# Tuning a minibinder against an archaeal UPF0033 protein

A tyrosine stood out as the only aromatic residue in the site on the target, an archaeal UPF0033 domain-containing protein. All structures and effects described here were computed, and none was confirmed by experiment.

Target sequence: MKESPHILDVRGEKCPIPIKLLRDCIKEVPENEIIHLLSDDLESKYDIPALLLRLKMPPAEIQSKEFGLLFIIVNRKV

Starting 84-residue minibinder: GITREFLDAIDREMKKAERRILDEPGEDEDAIFEEARDRFYEVRREYGYDEDENLSEDDRDFLDDLIFMYGEKAVLKRRARAAQ

Structure prediction before any mutation:
Amino acid sequence: MKESPHILDVRGEKCPIPIKLLRDCIKEVPENEIIHLLSDDLESKYDIPALLLRLKMPPAEIQSKEFGLLFIIVNRKV
Amino acid sequence: GITREFLDAIDREMKKAERRILDEPGEDEDAIFEEARDRFYEVRREYGYDEDENLSEDDRDFLDDLIFMYGEKAVLKRRARAAQ
């Protein structure tokens, strides 16, 4: 509630660029903080879960928005 | 490092492989993953990204993550199609 998430806006980018940018963000954001990834590439609904599985991170919460998809990602390993 | 041109080429080839995999119902998921992996490595060799001198450790890890992602994506899309 009081925490400000880290915003990663990859709208306008296509597979696999959002994956590269998310990996970079995961390295920069402190452990256990929240990343909000904004995407308008429909492939992201497959790409992002696949990367998180590979990195052994919790599944993202995915919300449909007018701009596309919002991925809520906890920056920690499971 | 890794160029946009290479990433575009990877995506194009993986999308061709994905389309072919999805059009062959009944082929098992392990075979789908192997085909996607083989295509990915073919493009890496074509662009010279199979040699360490052109890749940092992070770049190598990124490409490994990409091969996993494309393989898993093909499987997930096939499963989603089958559920419809």

The binder's first helix lay against the target loop carrying Glu13, Cys15 and Pro16. Its third helix ran from the target's basic Arg23, Lys27 and Arg54, past Ala50 and Leu53, to Tyr46 and the acidic Glu43 and Asp47. Each trial mutated the parent sequence, meaning the best binder so far.

## 1. K15E/K77F

Taken as a pair, K15E/K77F appeared to disfavor predicted binding strongly. Lys15 in the binder's first helix had touched target Glu43, and Lys77 in the third had formed a salt bridge with it. Both contacts vanished, although Phe77 still met target Tyr46. Removing positive charge beside an acidic patch probably explained the loss.

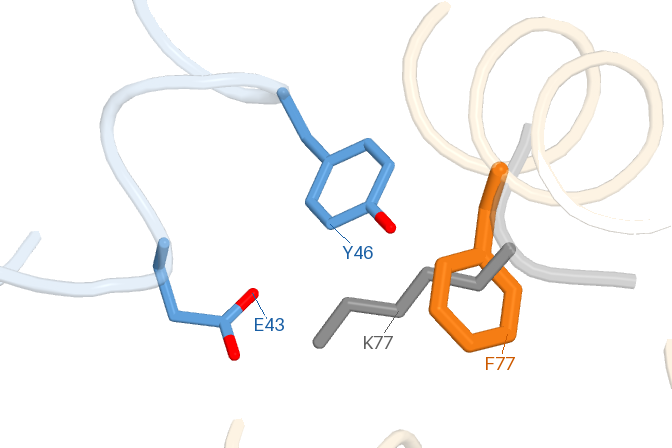
K77F beside target Glu43 and Tyr46, with the old side chain gray, the new one orange and target residues blue. The close-ups each come from a single predicted structure, whose polar contacts are dashed; the discussion ignores those that don't recur across predictions.

## 2. F68R/L76P

F68R/L76P was flagged for a steep fall in predicted affinity. Binder Phe68 had rested against target Leu53 and Arg54, whereas Arg68 lost Leu53 and brought like charge near Arg54. Pro76 still touched target Tyr46, but proline tends to disrupt helices. Either mutation could have been responsible.

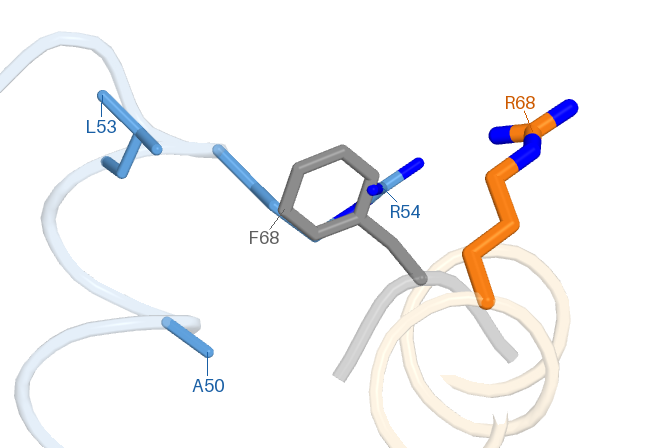
F68R with target Ala50, Leu53 and Arg54.

## 3. D64W/L66V

D64W/L66V underperformed the parent sequence in predicted binding. Binder Leu66 had nestled against target Pro16 and Ile19, but the shorter valine hardly reached Pro16. Position 64 only grazed target Arg54 in either form, so poorer packing at 66 seemed the likelier cause.

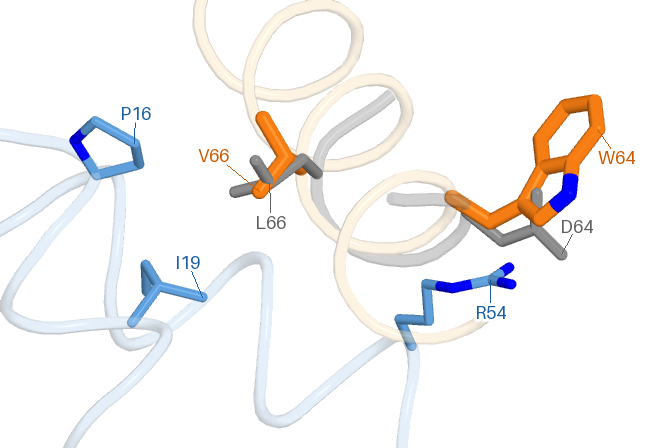
L66V and D64W with target Pro16, Ile19 and Arg54.

## 4. E72I

As a result of E72I, predicted affinity was gained, and this design became the parent sequence. In the third helix, Ile72 kept the glutamate's contacts with target Ala50 and Leu53 and added Arg54. Binder Leu76 also shifted from target Tyr46 toward Pro49 and Ala50. This largely nonpolar patch probably suited a hydrocarbon better than a carboxylate, which is costly to take out of water.

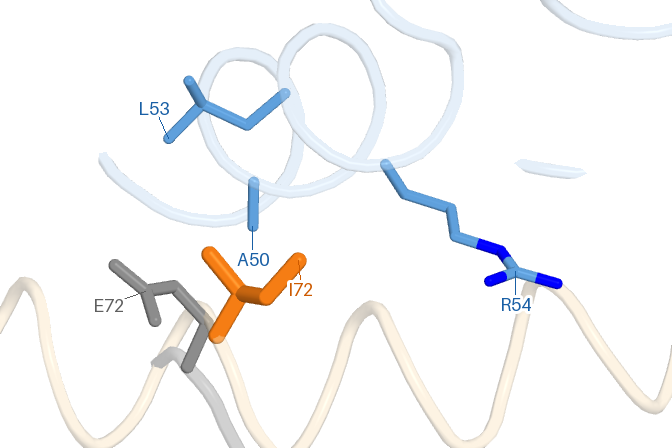
E72I with target Ala50, Leu53 and Arg54.

## 5. D65Q/L66W

For D65Q/L66W, the direction of predicted binding was downward. Binder Asp65 had formed salt bridges with target Arg23 and Arg54, which glutamine exchanged for a hydrogen bond to Arg23. Trp66 reached beyond target Pro16 to Cys15 and Ile19, while binder Tyr70 lost Cys15. Lost charge pairing or crowding may have outweighed the broader contact.

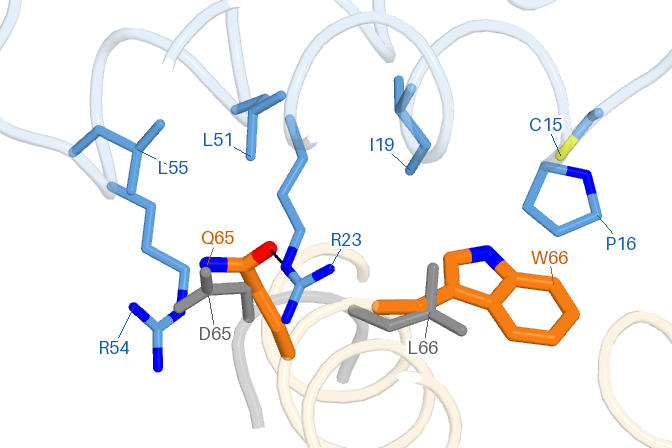
D65Q and L66W with target residues including Cys15, Pro16, Ile19, Arg23 and Arg54.

## 6. L66M

Modelled binding with L66M worsened. Methionine touched target Pro16 as leucine had, but binder Met69 lost contact with target Asp47. This lone mutation suggested that leucine's branched shape mattered as well as its hydrophobicity.

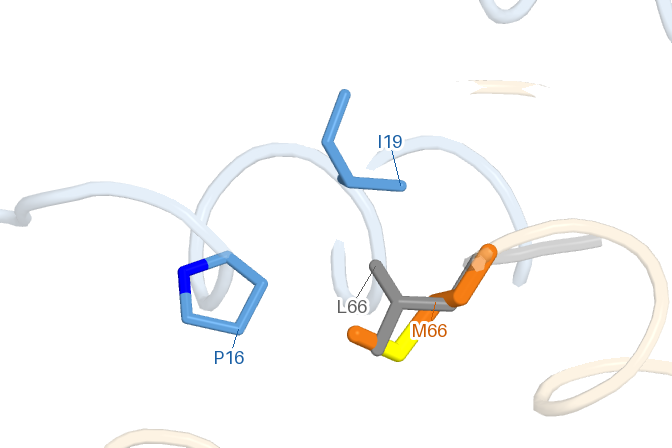
L66M with target Pro16 and Ile19.

## 7. E42R/I67L

Taken together, E42R/I67L appeared to favor predicted binding, and both mutations were carried forward. Neither position 42 in the second helix nor 67 in the third made lasting contact with the target, before or after. The contacts did not explain the gain.

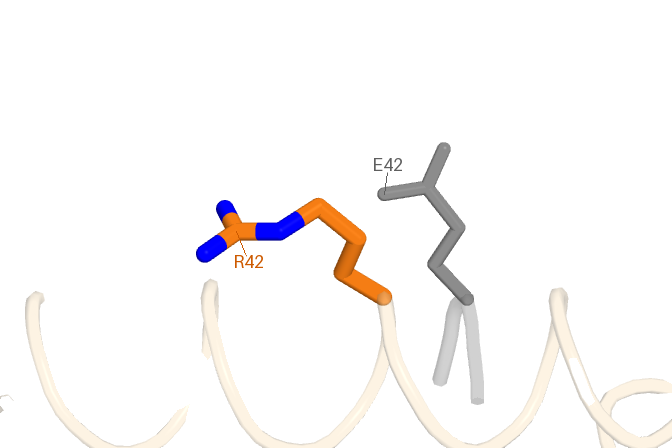
E42R, with no target residue near enough to draw.

## 8. D59E/D61G

D59E/D61G registered as flat in predicted affinity and was not kept. Early in the third helix, position 59 stayed clear of the target and 61 only brushed its Arg23. Binder Asp58 regained a salt bridge to that arginine, with no evident net benefit.

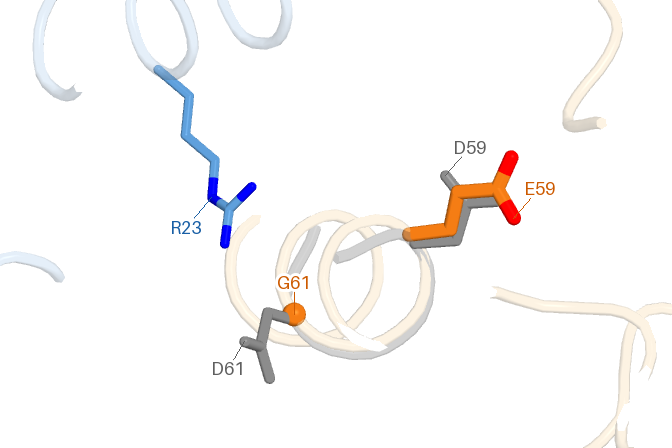
D61G and D59E with target Arg23.

## 9. F68Y/K73P

F68Y/K73P fell far behind the parent sequence in computed binding. Tyr68 preserved the contact with target Arg54. Binder Lys73, however, had paired with target Glu43 and Asp47, whereas proline merely touched target Tyr46 and Ala50. The lost salt bridges and a strained helix were plausible causes.

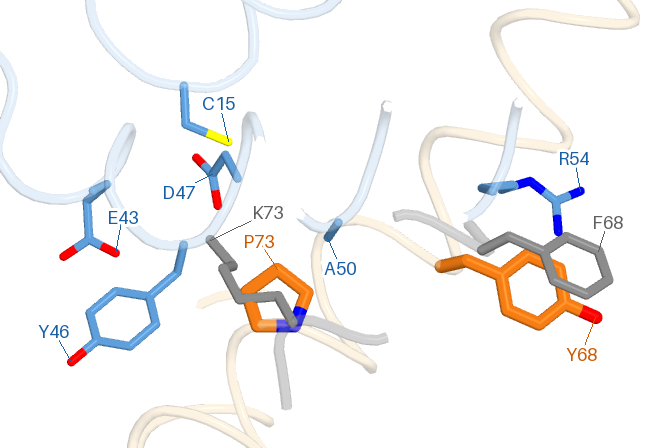
K73P and F68Y with target residues including Glu43, Tyr46, Asp47 and Arg54.

## 10. D61Y/D64N

With D61Y/D64N, predicted affinity was neither gained nor lost, and the parent sequence stayed. Old and new side chains alike only skimmed the target, 61 at Arg23 and 64 at Arg54. These binder acids were apparently too peripheral for their charge to matter much.

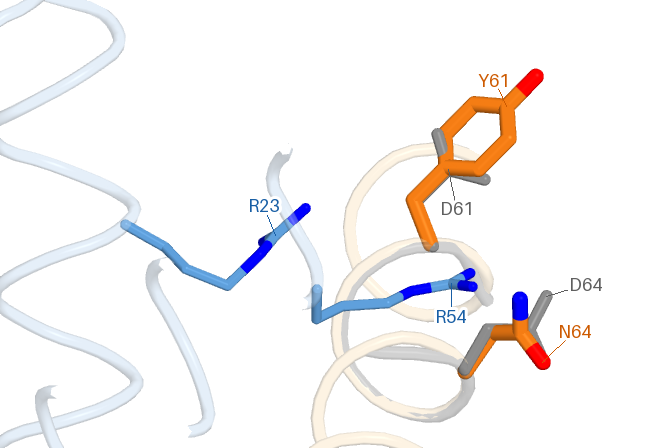
D61Y and D64N with target Arg23 and Arg54.

## 11. F62M/F68Y

F62M/F68Y moved predicted binding in no clear direction and was set aside. Binder Phe62 had leaned on target Lys20 and Arg23, and methionine retained only Arg23. Tyr68 again met target Arg54. Its apparent tolerance here pointed toward K73P as the main liability in trial 9.

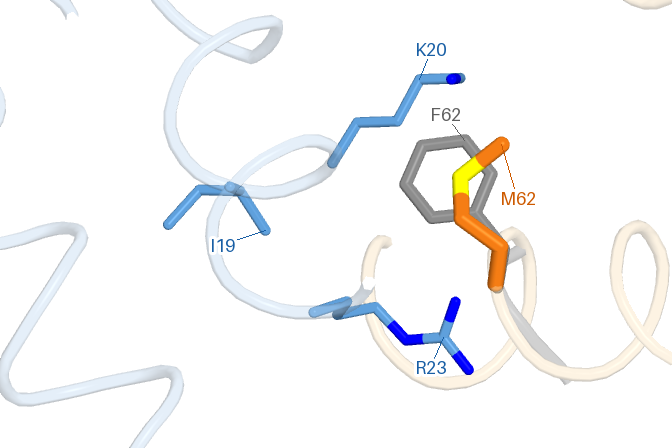
F62M with target Ile19, Lys20 and Arg23.

## 12. A31K/I72L

Predicted binding with A31K/I72L weakened. Position 31 in the second helix had no stable target partner in either form. Leu72 touched target Ala50, Leu53 and Arg54 as isoleucine had, but binder Asp11 and Leu76 lost target Cys15 and Leu53, respectively. Different branching may have altered the fit, though an effect of Lys31 could not be excluded.

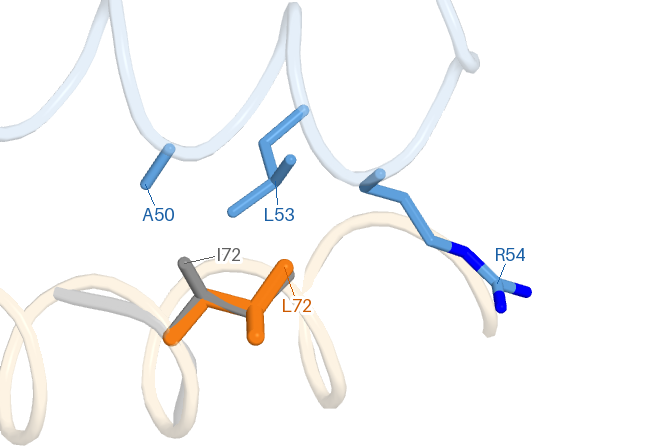
I72L with target Ala50, Leu53 and Arg54.

## 13. D61Q/L76I

As a pair, D61Q/L76I appeared neutral for predicted binding and was not adopted. Gln61 remained at the fringe of the interface. Ile76 gave up leucine's contacts with target Pro49 and Leu53 but held Tyr46 and Ala50, which may have been sufficient.

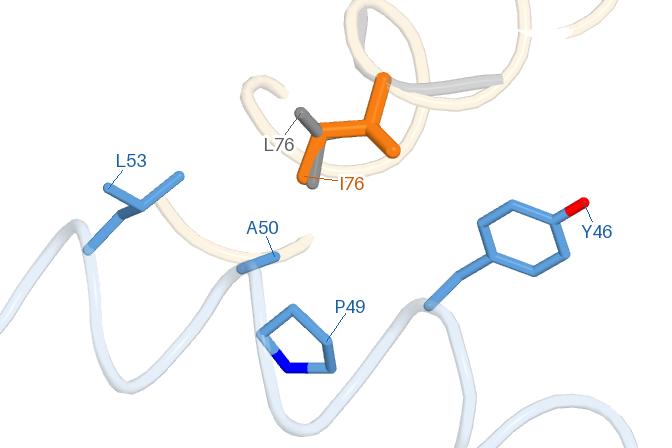
L76I with target Tyr46, Pro49, Ala50 and Leu53.

## 14. I32L/F68A

I32L/F68A was flagged for a rise in predicted affinity and joined the parent sequence. Position 32 in the second helix stayed off the interface, while Ala68 still touched target Arg54. Binder Asp11 gained target Pro16, and binder Asp58 paired with target Arg23. The ring at 68 seemed dispensable, but neither mutation could be credited alone.

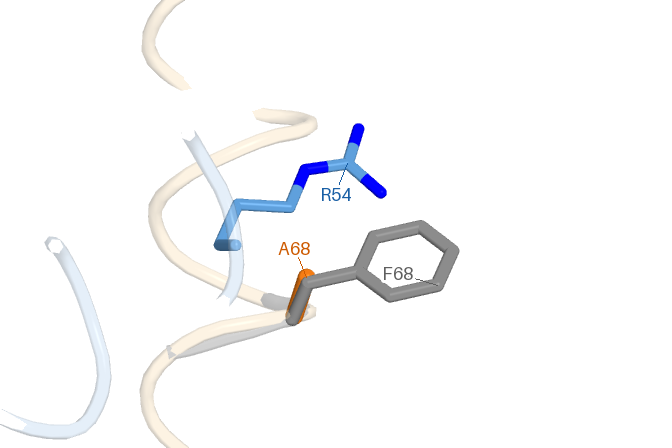
F68A with target Arg54.

## 15. D58E/D64L

D58E/D64L roughly matched the parent sequence in modelled binding and did not replace it. The longer Glu58 kept the salt bridge to target Lys27, lost the one to Arg23 and remained near the target's like-charged Asp24. Leu64, like the aspartate before it, scarcely reached target Arg54. The link from 58 to Arg23 again seemed to matter little.

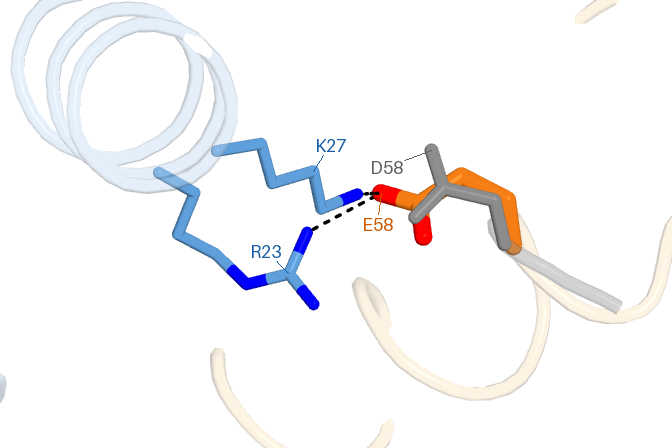
D58E with target Arg23 and Lys27.

## 16. D65A/L66V

As a result of D65A/L66V, much predicted affinity was lost. Ala65 could not maintain the salt bridges to target Arg23 and Arg54, though Val66 still met target Pro16. Binder Met69 also lost target Leu51, and binder Ile72 lost target Leu53 and Arg54. The fall exceeded that of trial 3, which shared L66V, suggesting a role for Asp65, although the parent sequences differed.

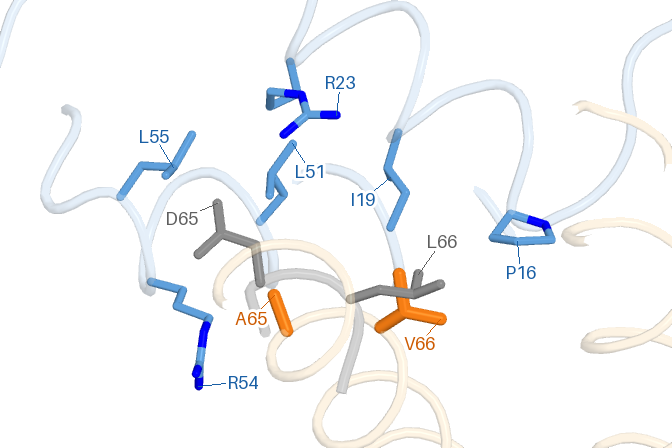
D65A and L66V with target residues including Pro16, Ile19, Arg23 and Arg54.

## 17. L76G/A80G

For L76G/A80G, predicted binding moved downward. Late in the third helix, Leu76 had covered target Tyr46 and Ala50, and Ala80 had lightly touched Tyr46. Neither glycine sustained a contact, and binder Ile72 lost target Leu53. Both lost packing and a more flexible helix may have contributed.

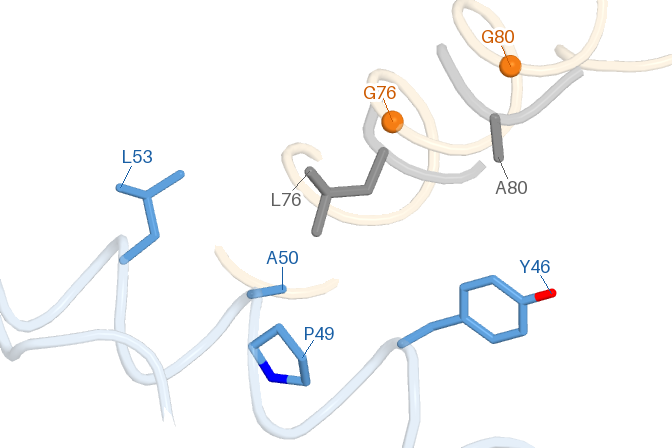
L76G and A80G with target Tyr46, Pro49, Ala50 and Leu53.

## The resulting design

The best design came from trial 14. It carried I32L/E42R/I67L/F68A/E72I, ranked far above the start in predicted binding and had a confidently modelled interface.

Final sequence: GITREFLDAIDREMKKAERRILDEPGEDEDALFEEARDRFYRVRREYGYDEDENLSEDDRDFLDDLLAMYGIKAVLKRRARAAQ

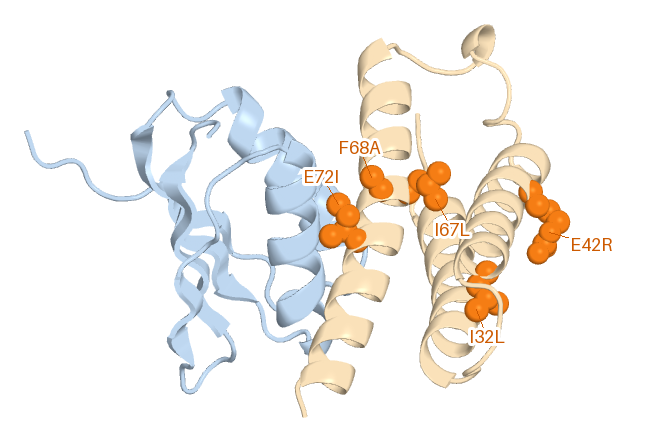
The whole final complex, with the target pale blue, the binder pale orange and side chains that differ from the start as orange spheres.

## What this target wanted from a binder

The predictions favored a third helix with nonpolar side chains set among complementary charges. The clearest evidence, from single mutations, supported Leu66 against target Pro16 and Ile72 against target Ala50 and Leu53. Paired mutations suggested an acid at 65 for target Arg23 and Arg54, lysines at 15, 73 and 77 for the target's Glu43 and Asp47 patch, and a branched hydrophobic residue at 76 for target Tyr46. Binder Met69 also lay at the heart of the interface but was never varied.

Alanine sufficed at binder position 68, and peripheral positions 59, 61 and 64 tolerated several changes. The predictions disfavored designs that replaced Leu66, removed the central salt bridges, placed positive charge at 68 beside target Arg54, or put proline or glycine into the contact-making end of the third helix.